Engineer: The target is a RiboL-PSP-HEPN domain-containing protein from Gammaproteobacteria, and the binder is a 63-residue minibinder.
Target sequence: MEKFIEFEDITKPDERHGLIDDLTGTRLTLESMYQALDEIKLVGFVPEEIQSQFNVTKNLTIYTWYSYSLDPVAQLKTYILIEHALKLKFDKENWSFPKLIRKAISRGWIKDSGFSHIEVDPEDDTKYVRKMIGILPSLRNSAAHGSNGLHQNAVGHIKICSEWINQLFSQEDEHDQAGKADE
Starting binder sequence: GKTPYELNQSHEIVAQGVQYVEMIKSGKTSPEELELFLSVIEEDAKNDPEALKIALDYIEKNK

The predicted pose of the binder on its target:
Amino acid sequence: MEKFIEFEDITKPDERHGLIDDLTGTRLTLESMYQALDEIKLVGFVPEEIQSQFNVTKNLTIYTWYSYSLDPVAQLKTYILIEHALKLKFDKENWSFPKLIRKAISRGWIKDSGFSHIEVDPEDDTKYVRKMIGILPSLRNSAAHGSNGLHQNAVGHIKICSEWINQLFSQEDEHDQAGKADE
Amino acid sequence: GKTPYELNQSHEIVAQGVQYVEMIKSGKTSPEELELFLSVIEEDAKNDPEALKIALDYIEKNK
Repeated sequence: MEKFIEFEDITKPDERHGLIDDLTGTRLTLESMYQALDEIKLVGFVPEEIQSQFNVTKNLTIYTWYSYSLDPVAQLKTYILIEHALKLKFDKENWSFPKLIRKAISRGWIKDSGFSHIEVDPEDDTKYVRKMIGILPSLRNSAAHGSNGLHQNAVGHIKICSEWINQLFSQEDEHDQAGKADE
Repeated sequence: GKTPYELNQSHEIVAQGVQYVEMIKSGKTSPEELELFLSVIEEDAKNDPEALKIALDYIEKNK
């Protein structure tokens, strides 16, 4: 059961770090966690609003160092940000999350090869992302179904979130090039 | 050597193993959910056999 933290404990690392450190034989530190997050960059033509929200999510993830139970909250924020980025890219506030994903795939903006954790099928570069049409919205809806709080995976979710955003904003849409030339 | 990101991910895999044991001990998680969670651990760790071994050994010892 999660308790409201005592004032004197608010700057202490979550106690569960000790067990994981012992099991792995290596010590995770706040600095190493910061460095893991700092490695994850947004690149390309990402709008400032999305950059700002991504940084808010990274900052939230730092605080999971002090409380593992914040990890699912950080994960939920990554799903919300992916949806927001899709809405911004399409300029479609009222499209559903599954529709946004399906349309992004159809436009060729999102492919399996853009995700570092995916082994790409050479015959089908959309196999994983097509599954995400159903799975990613479901994960957003079920993010409140907390695990027991020993789950420290928000950093991995930040990485995946960055890969969605980077694919969406890596280049201008070739179909929209007419009337968009600034040169 | 592992990058800071890779180090973090190895710790998350091991933490998921500890979580699995806590789910067993709670008695609130169905056998089907436990099997799914374990399969996710194994898939997530497919490129980190050392972290996977640590997680699985912990589960076997503590379940």
The structures are computed, and every effect we discuss is read from a structure prediction model's score for the interface, not from a laboratory measurement.

Which direction does predicted binding move with Gln19Arg + Glu22Asp + Tyr58Leu? On helix 1, Gln19 hydrogen-bonds through its side chain to the backbone of the target's Asn148 and Leu150, while Glu22 has no steady contact. Tyr58, on helix 3, packs on the target's Leu23.

Analyst: Downward, by prediction, so the starting design remains the best design so far. Arg19 keeps the bond to Asn148's backbone but loses the one to Leu150. Asp22 still touches nothing steadily, and Leu58 still reaches Leu23, though Val18 and Ile54 lose contacts nearby. The missing hydrogen bond may contribute, but the three mutations can't be separated.

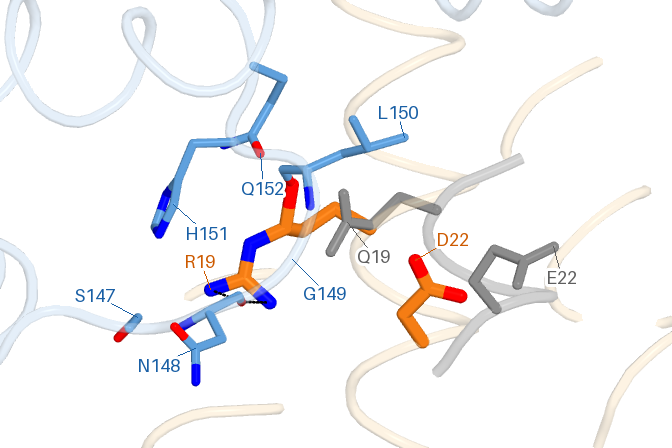
Gln19Arg and Glu22Asp near the target's Asn148, Leu150 and His151, with the old side chains in gray, the new ones in orange and the target's residues in blue. Each close-up shows one of several predicted models, with close polar atoms joined by dashes; the text goes by what most predictions agree on, which may be fewer bonds.

Engineer: I'm curious whether Gln16Asp is predicted to leave the target bound more firmly than the best design so far does. Gln16, on helix 1, packs on the target's His151.

Analyst: No, just as firmly, in the model's estimate, and the mutation is not carried forward. Asp16 still packs on His151 and adds side-chain hydrogen bonds to His151 and to Gln152's backbone. The contacts alone don't explain why those bonds bring no gain.

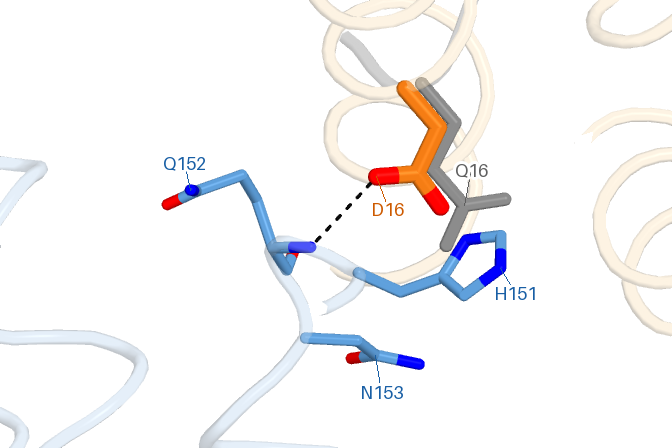
Gln16Asp beside the target's His151, Gln152 and Asn153.

Engineer: I'm planning to introduce His11Ile + Val14Leu + Gln19Asp, all on helix 1. His11 packs on the target's Ile20, Asp21, Thr24 and Leu28, and its side chain hydrogen-bonds to Thr24 and to Thr26's backbone. Val14 packs on Ile20, Leu23 and Thr24, and Gln19 holds the loop backbone as before. What happens to predicted binding?

Analyst: Predicted binding decreases sharply, and the best design so far is unchanged. The model no longer places the binder with confidence, so there are no new contacts to interpret. Isoleucine's side chain can't replace histidine's hydrogen bonds, which may matter here, but the blame can't be divided among the three.

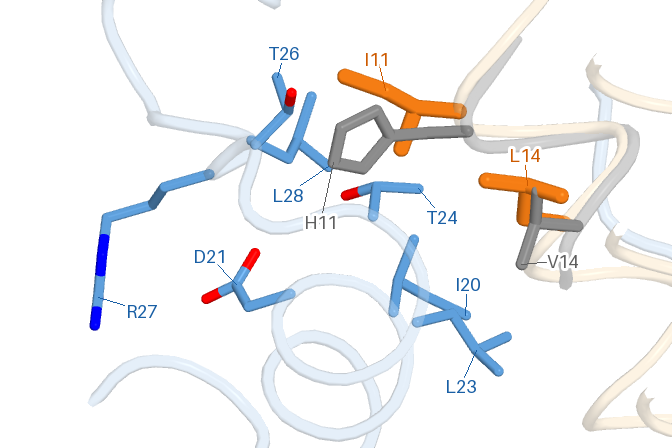
His11Ile and Val14Leu near the target's Ile20, Leu23, Thr24 and Leu28.

Engineer: Evaluate how Gln9Phe + His11Phe + Ile54Ala affects this binder compared with the best design so far. Gln9 only grazes the target's Asn153, Val155 and Gly156. His11 has the contacts just described, and Ile54, on helix 3, packs on Leu23.

Analyst: It probably underperforms the reference, which stays in place. Phe9 finds no steady contact. Phe11 still packs on Ile20, Asp21, Thr24 and Leu28, and adds Thr26 and Arg27, but makes no hydrogen bonds. Ala54 hardly reaches Leu23. Lost hydrogen bonding at 11 and lost bulk at 54 are both plausible causes.

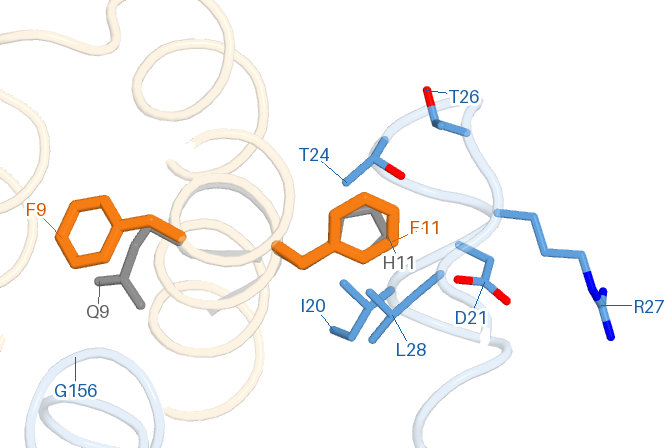
His11Phe and Gln9Phe near the target's Ile20, Thr24, Leu28 and Gly156.

Engineer: Which direction does predicted binding move with Tyr5Gln + Val14Lys + Ala15Tyr? Tyr5 packs on the target's Ala36, Ile40, Val155 and Lys159. Val14 touches Ile20, Leu23 and Thr24, and Ala15 touches Ile20.

Analyst: Downward, and by a large predicted margin; none of the three is kept. Again the binder has no reliable modelled placement. Polar glutamine and charged lysine probably suit these largely nonpolar surroundings poorly, though the combination hides each mutation's share.

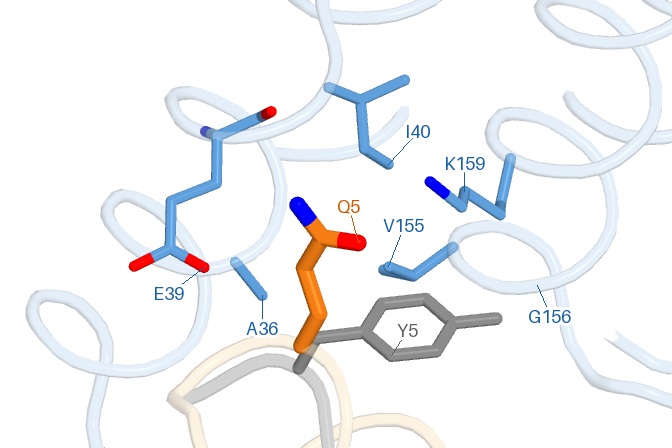
Tyr5Gln near the target's Ala36, Ile40, Val155 and Lys159.

Engineer: Is Asn8Phe predicted to leave the target bound more firmly than the best design so far does? Asn8, on helix 1, packs on the target's Val155.

Analyst: Yes, more firmly, the model predicts, and Phe8 is carried forward in the new best design so far. Phe8 packs on Leu28, Met33 and Trp65 as well as Val155. A large aromatic side chain likely suits this mostly nonpolar site better than a small polar one. Glu22 also gains a salt bridge with the target's Arg16.

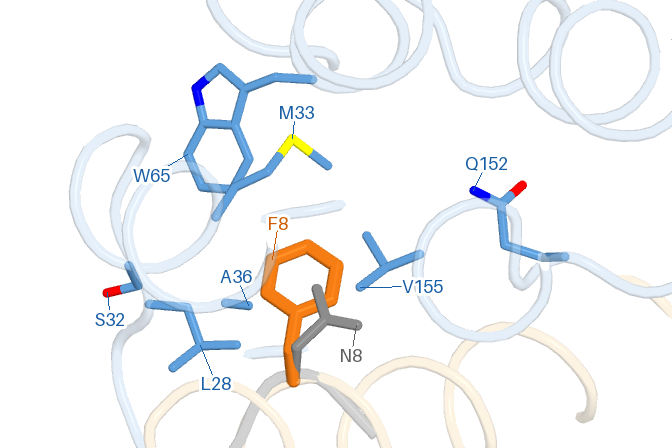
Asn8Phe near the target's Leu28, Met33, Trp65 and Val155.

Engineer: I'm planning to introduce Phe37Tyr. Phe37, on helix 2, packs on the target's His151 and hydrogen-bonds to it through its own backbone. What happens to predicted binding?

Analyst: Binding is expected to stay put, so Phe37 remains. Tyr37 packs on Leu150 and His151, and its side chain hydrogen-bonds to Leu150's backbone. Meanwhile Gln19 loses its bonds to the backbone of Leu150 and Gln152, and Glu22 loses its salt bridge with Arg16. The new polar contact may simply offset those losses.

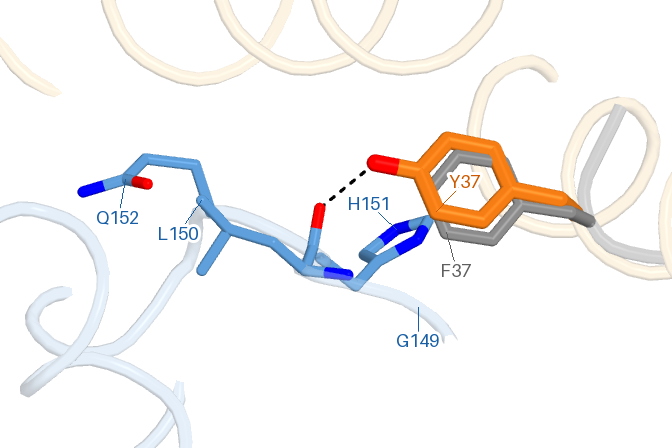
Phe37Tyr near the target's Leu150 and His151.

Engineer: Evaluate how Tyr5Leu + Gln19Lys + Lys46Ala affects this binder compared with the best design so far. Tyr5 now packs on the target's Ala36, Ile40, Val155, Gly156 and Lys159, with a hydrogen bond from its backbone to Glu39. Gln19 bonds to the backbone of Leu150 and Gln152, and Lys46, in a loop, touches nothing steadily.

Analyst: It probably outperforms the reference, and all three mutations are carried forward. The modelled pose shifts. Leu5 packs on Ala36, Glu39, Ile40 and Lys159 and keeps the backbone bond; Lys19 packs on Gly149 and His151; Ala46 only grazes His117 and Glu119. Leucine's nonpolar side chain may suit Ala36 and Ile40, but no single mutation can claim the gain.

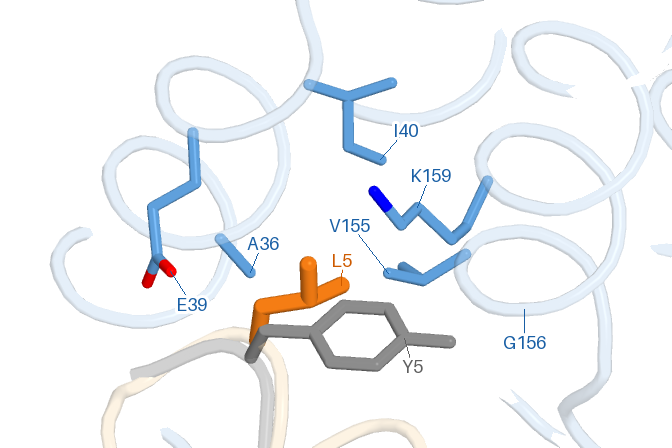
Tyr5Leu near the target's Ala36, Glu39, Ile40 and Lys159.

Engineer: Which direction does predicted binding move with Gln9Phe + Ser10Gly + Glu12Phe? Gln9 barely meets the target's Lys159, and Ser10 has no steady contact. Glu12 packs on Gln152, Asn153 and Val155 and hydrogen-bonds to Gln152 and to the backbone of Ala154, Val155 and Gly156, but lies close to the like-charged Asp71.

Analyst: Upward, by a large predicted margin, and the trio joins the best design so far. Phe9 packs on His117, Gly156, Lys159 and Ile160; Phe12 packs on Asn153, Gly156, His157 and Ile160. Gly10 still touches nothing steadily. The two aromatic side chains probably bring more nonpolar contact, though the mutations were not tested apart.

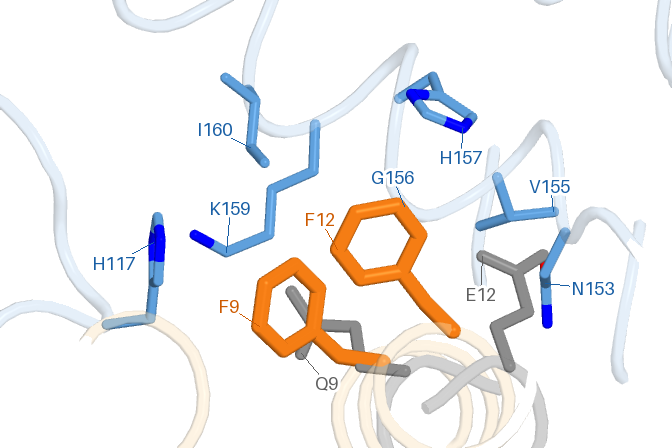
Glu12Phe and Gln9Phe near the target's His117, Gly156, His157 and Ile160.

Engineer: I'd like to know whether Phe8Gln + Lys19Gln + Asp44Asn is predicted to leave the target bound more firmly than the best design so far does. Phe8 packs on the target's Leu28, Ser32, Met33, Ala36 and Val155, and Lys19 makes only faint contacts. Asp44, on helix 2, packs on and hydrogen-bonds to His117 and Tyr128.

Analyst: No, just as firmly, by prediction, and nothing is carried forward. Gln8 keeps Ala36 and Val155 and hydrogen-bonds to Asn153. Gln19 bonds to Gln152, and Asn44 keeps both hydrogen bonds but packs only on His117. New polar contacts may balance the lost packing at position 8.

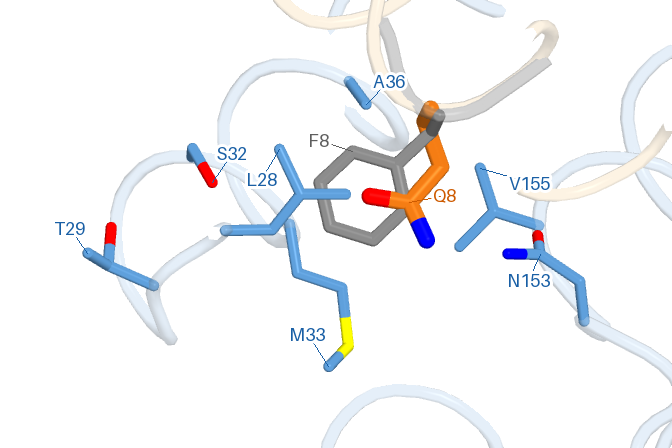
Phe8Gln near the target's Leu28, Met33, Ala36 and Asn153.

Engineer: I'm planning to introduce Val18Pro + Lys19Leu + Ile54Phe. Val18 packs on the target's His151, Lys19 has only its faint contacts, and Ile54 packs on Leu23 and Thr24. What happens to predicted binding?

Analyst: Binding decreases greatly in the prediction, and the best design so far stands. Pro18 packs on Leu150, Leu19 has no steady contact, and Phe54 keeps only Leu23. His11 also loses its hydrogen bonds to Asp21 and to Thr26's backbone. Proline tends to disrupt a helix, a likely contributor, but the other two mutations may share the blame.

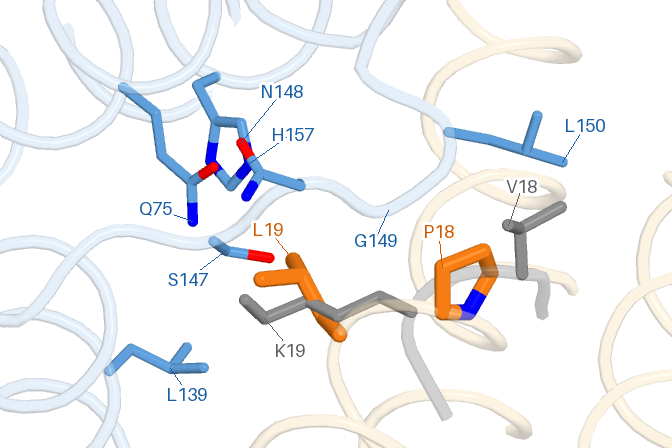
Val18Pro and Lys19Leu near the target's Leu139, Gly149 and Leu150.

Engineer: Evaluate how Ala15His + Asp44Met + Ile54Met affects this binder compared with the best design so far. Ala15 packs on the target's Gln152; Asp44 and Ile54 have the contacts already given.

Analyst: It probably underperforms the reference by a wide margin, so all three are dropped. His15 actually gains contacts, adding Ile20, His151 and Asn153 to Gln152. Met44 packs on His117 without hydrogen bonds, and Met54 reaches only Thr24. Losing the polar contacts at 44 may hurt, but the mutations are not isolated.

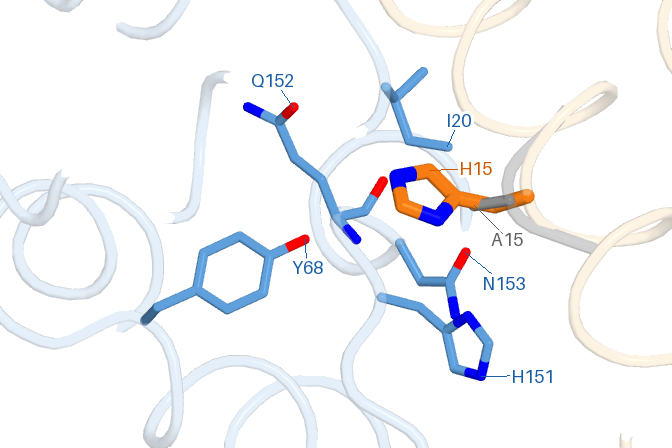
Ala15His near the target's Ile20, His151, Gln152 and Asn153.

Engineer: Which direction does predicted binding move with Leu5Met + Phe12Leu + Leu36Tyr? Leu5 and Phe12 have the contacts they gained earlier, and Leu36, on helix 2, packs on the target's Lys131 and Ile135.

Analyst: Far downward, by prediction, and the reference is retained. Met5 regains Val155 but loses Glu39, including the backbone bond. Leu12 loses Ile160, and Tyr36 loses Lys131. Leucine's smaller, non-aromatic side chain may fill the site at 12 less well, though the drop belongs to the set.

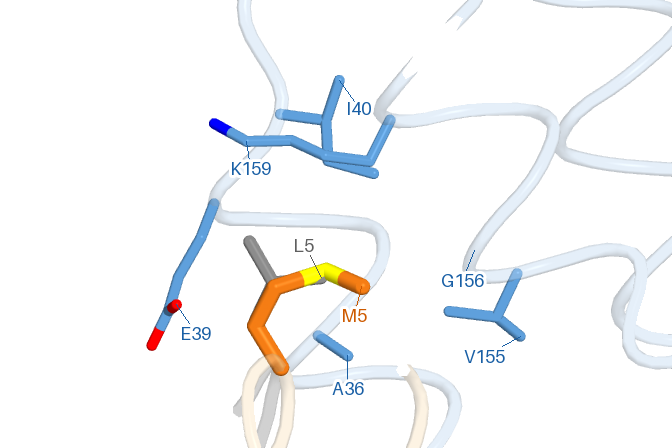
Leu5Met near the target's Ala36, Glu39, Ile40 and Val155.

Engineer: Is Phe8Met predicted to leave the target bound more firmly than the best design so far does? Phe8 still packs on the target's Leu28, Ser32, Met33, Ala36 and Val155.

Analyst: No, just as firmly, as far as the model can tell, and Phe8 stays. Met8 keeps Leu28, Met33, Ala36 and Val155, and exchanges Ser32 for Asn153. Methionine is also large and largely nonpolar, which probably explains the similar result.

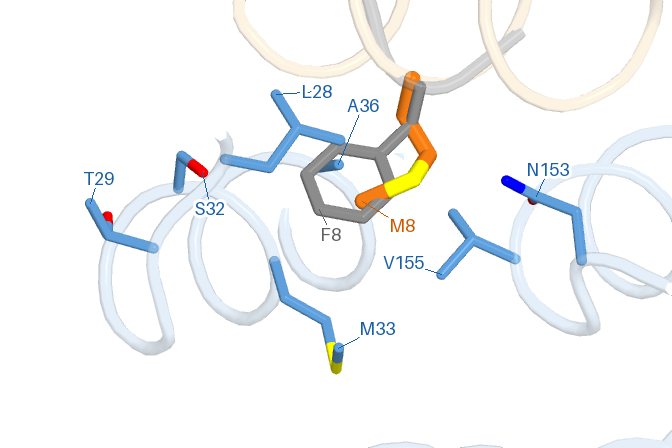
Phe8Met near the target's Leu28, Met33, Ala36 and Val155.

Engineer: I'm planning to introduce Leu7Ile + His11Met + Phe37Glu. Leu7 packs on the target's Leu28. His11 packs on Ile20, Thr24, Thr26 and Leu28 and hydrogen-bonds to Asp21, Thr24 and Thr26's backbone. Phe37 now packs on Ile135 and Leu139. What happens to predicted binding?

Analyst: Predicted binding decreases by a large amount, and the mutations are rejected. Ile7 just grazes Thr26, Met11 keeps Ile20, Thr26 and Leu28 without hydrogen bonds, and Glu37 hardly meets Leu139. A charged side chain is probably a poor match for Ile135 and Leu139, but the other two changes may matter as much.

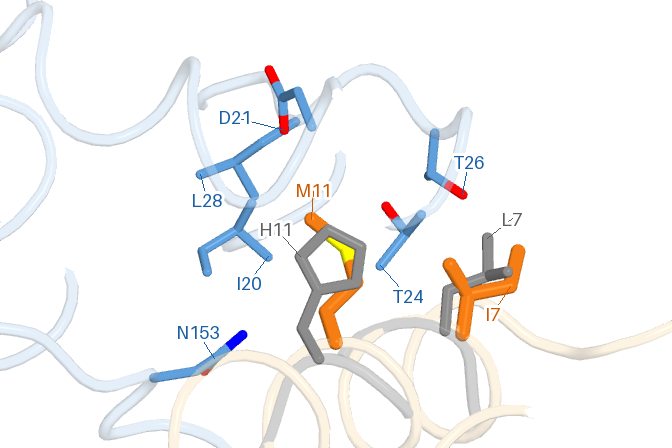
His11Met and Leu7Ile near the target's Ile20, Asp21, Thr24 and Leu28.

Engineer: Which design is the overall best?

Analyst: The one that added Gln9Phe + Ser10Gly + Glu12Phe to Asn8Phe and Tyr5Leu + Gln19Lys + Lys46Ala. Its predicted binding is far stronger than the starting design's.
Final binder sequence: GKTPLELFFGHFIVAQGVKYVEMIKSGKTSPEELELFLSVIEEDAANDPEALKIALDYIEKNK

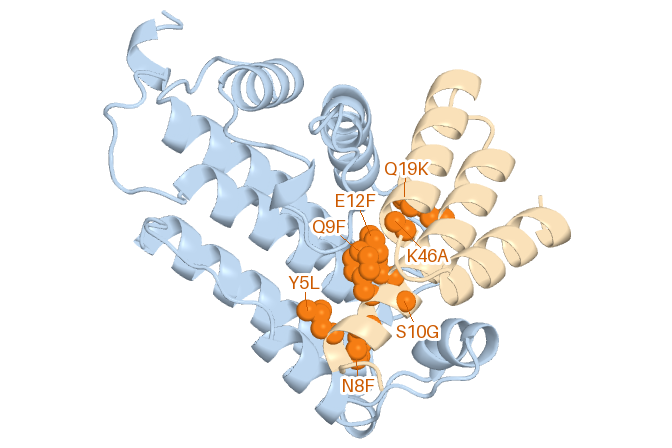
The whole final complex, with the target in pale blue, the binder in pale orange and the side chains that differ from the start as orange spheres.

Engineer: What does this target want from a binder?

Analyst: The predictions favor a largely nonpolar face on helix 1. Leu5 sits against Ala36 and Ile40, while Phe9 and Phe12 meet around Gly156 and Ile160; these gains came in groups, so each one's share is uncertain, and Phe9 found no steady contact in an earlier losing set. Position 8 gained from phenylalanine early on, yet later tolerated methionine, and glutamine within a set. His11 is worth keeping for its mix of packing and hydrogen bonds: isoleucine, phenylalanine and methionine there all appeared in losing sets. Val14 is also best left alone.

On helix 2, position 44 favors a side chain that can hydrogen-bond to His117 and Tyr128, as aspartate and asparagine do. Position 37 accepts phenylalanine or tyrosine, while glutamate came with a large predicted loss. On helix 3, Ile54 looks preferable to the alanine, phenylalanine and methionine tried, always in combination.

Avoid proline within helix 1, and be wary of charge at positions facing nonpolar residues, such as 14 and 37. Each caution rests on combined mutations, so single changes would be the clearest next test.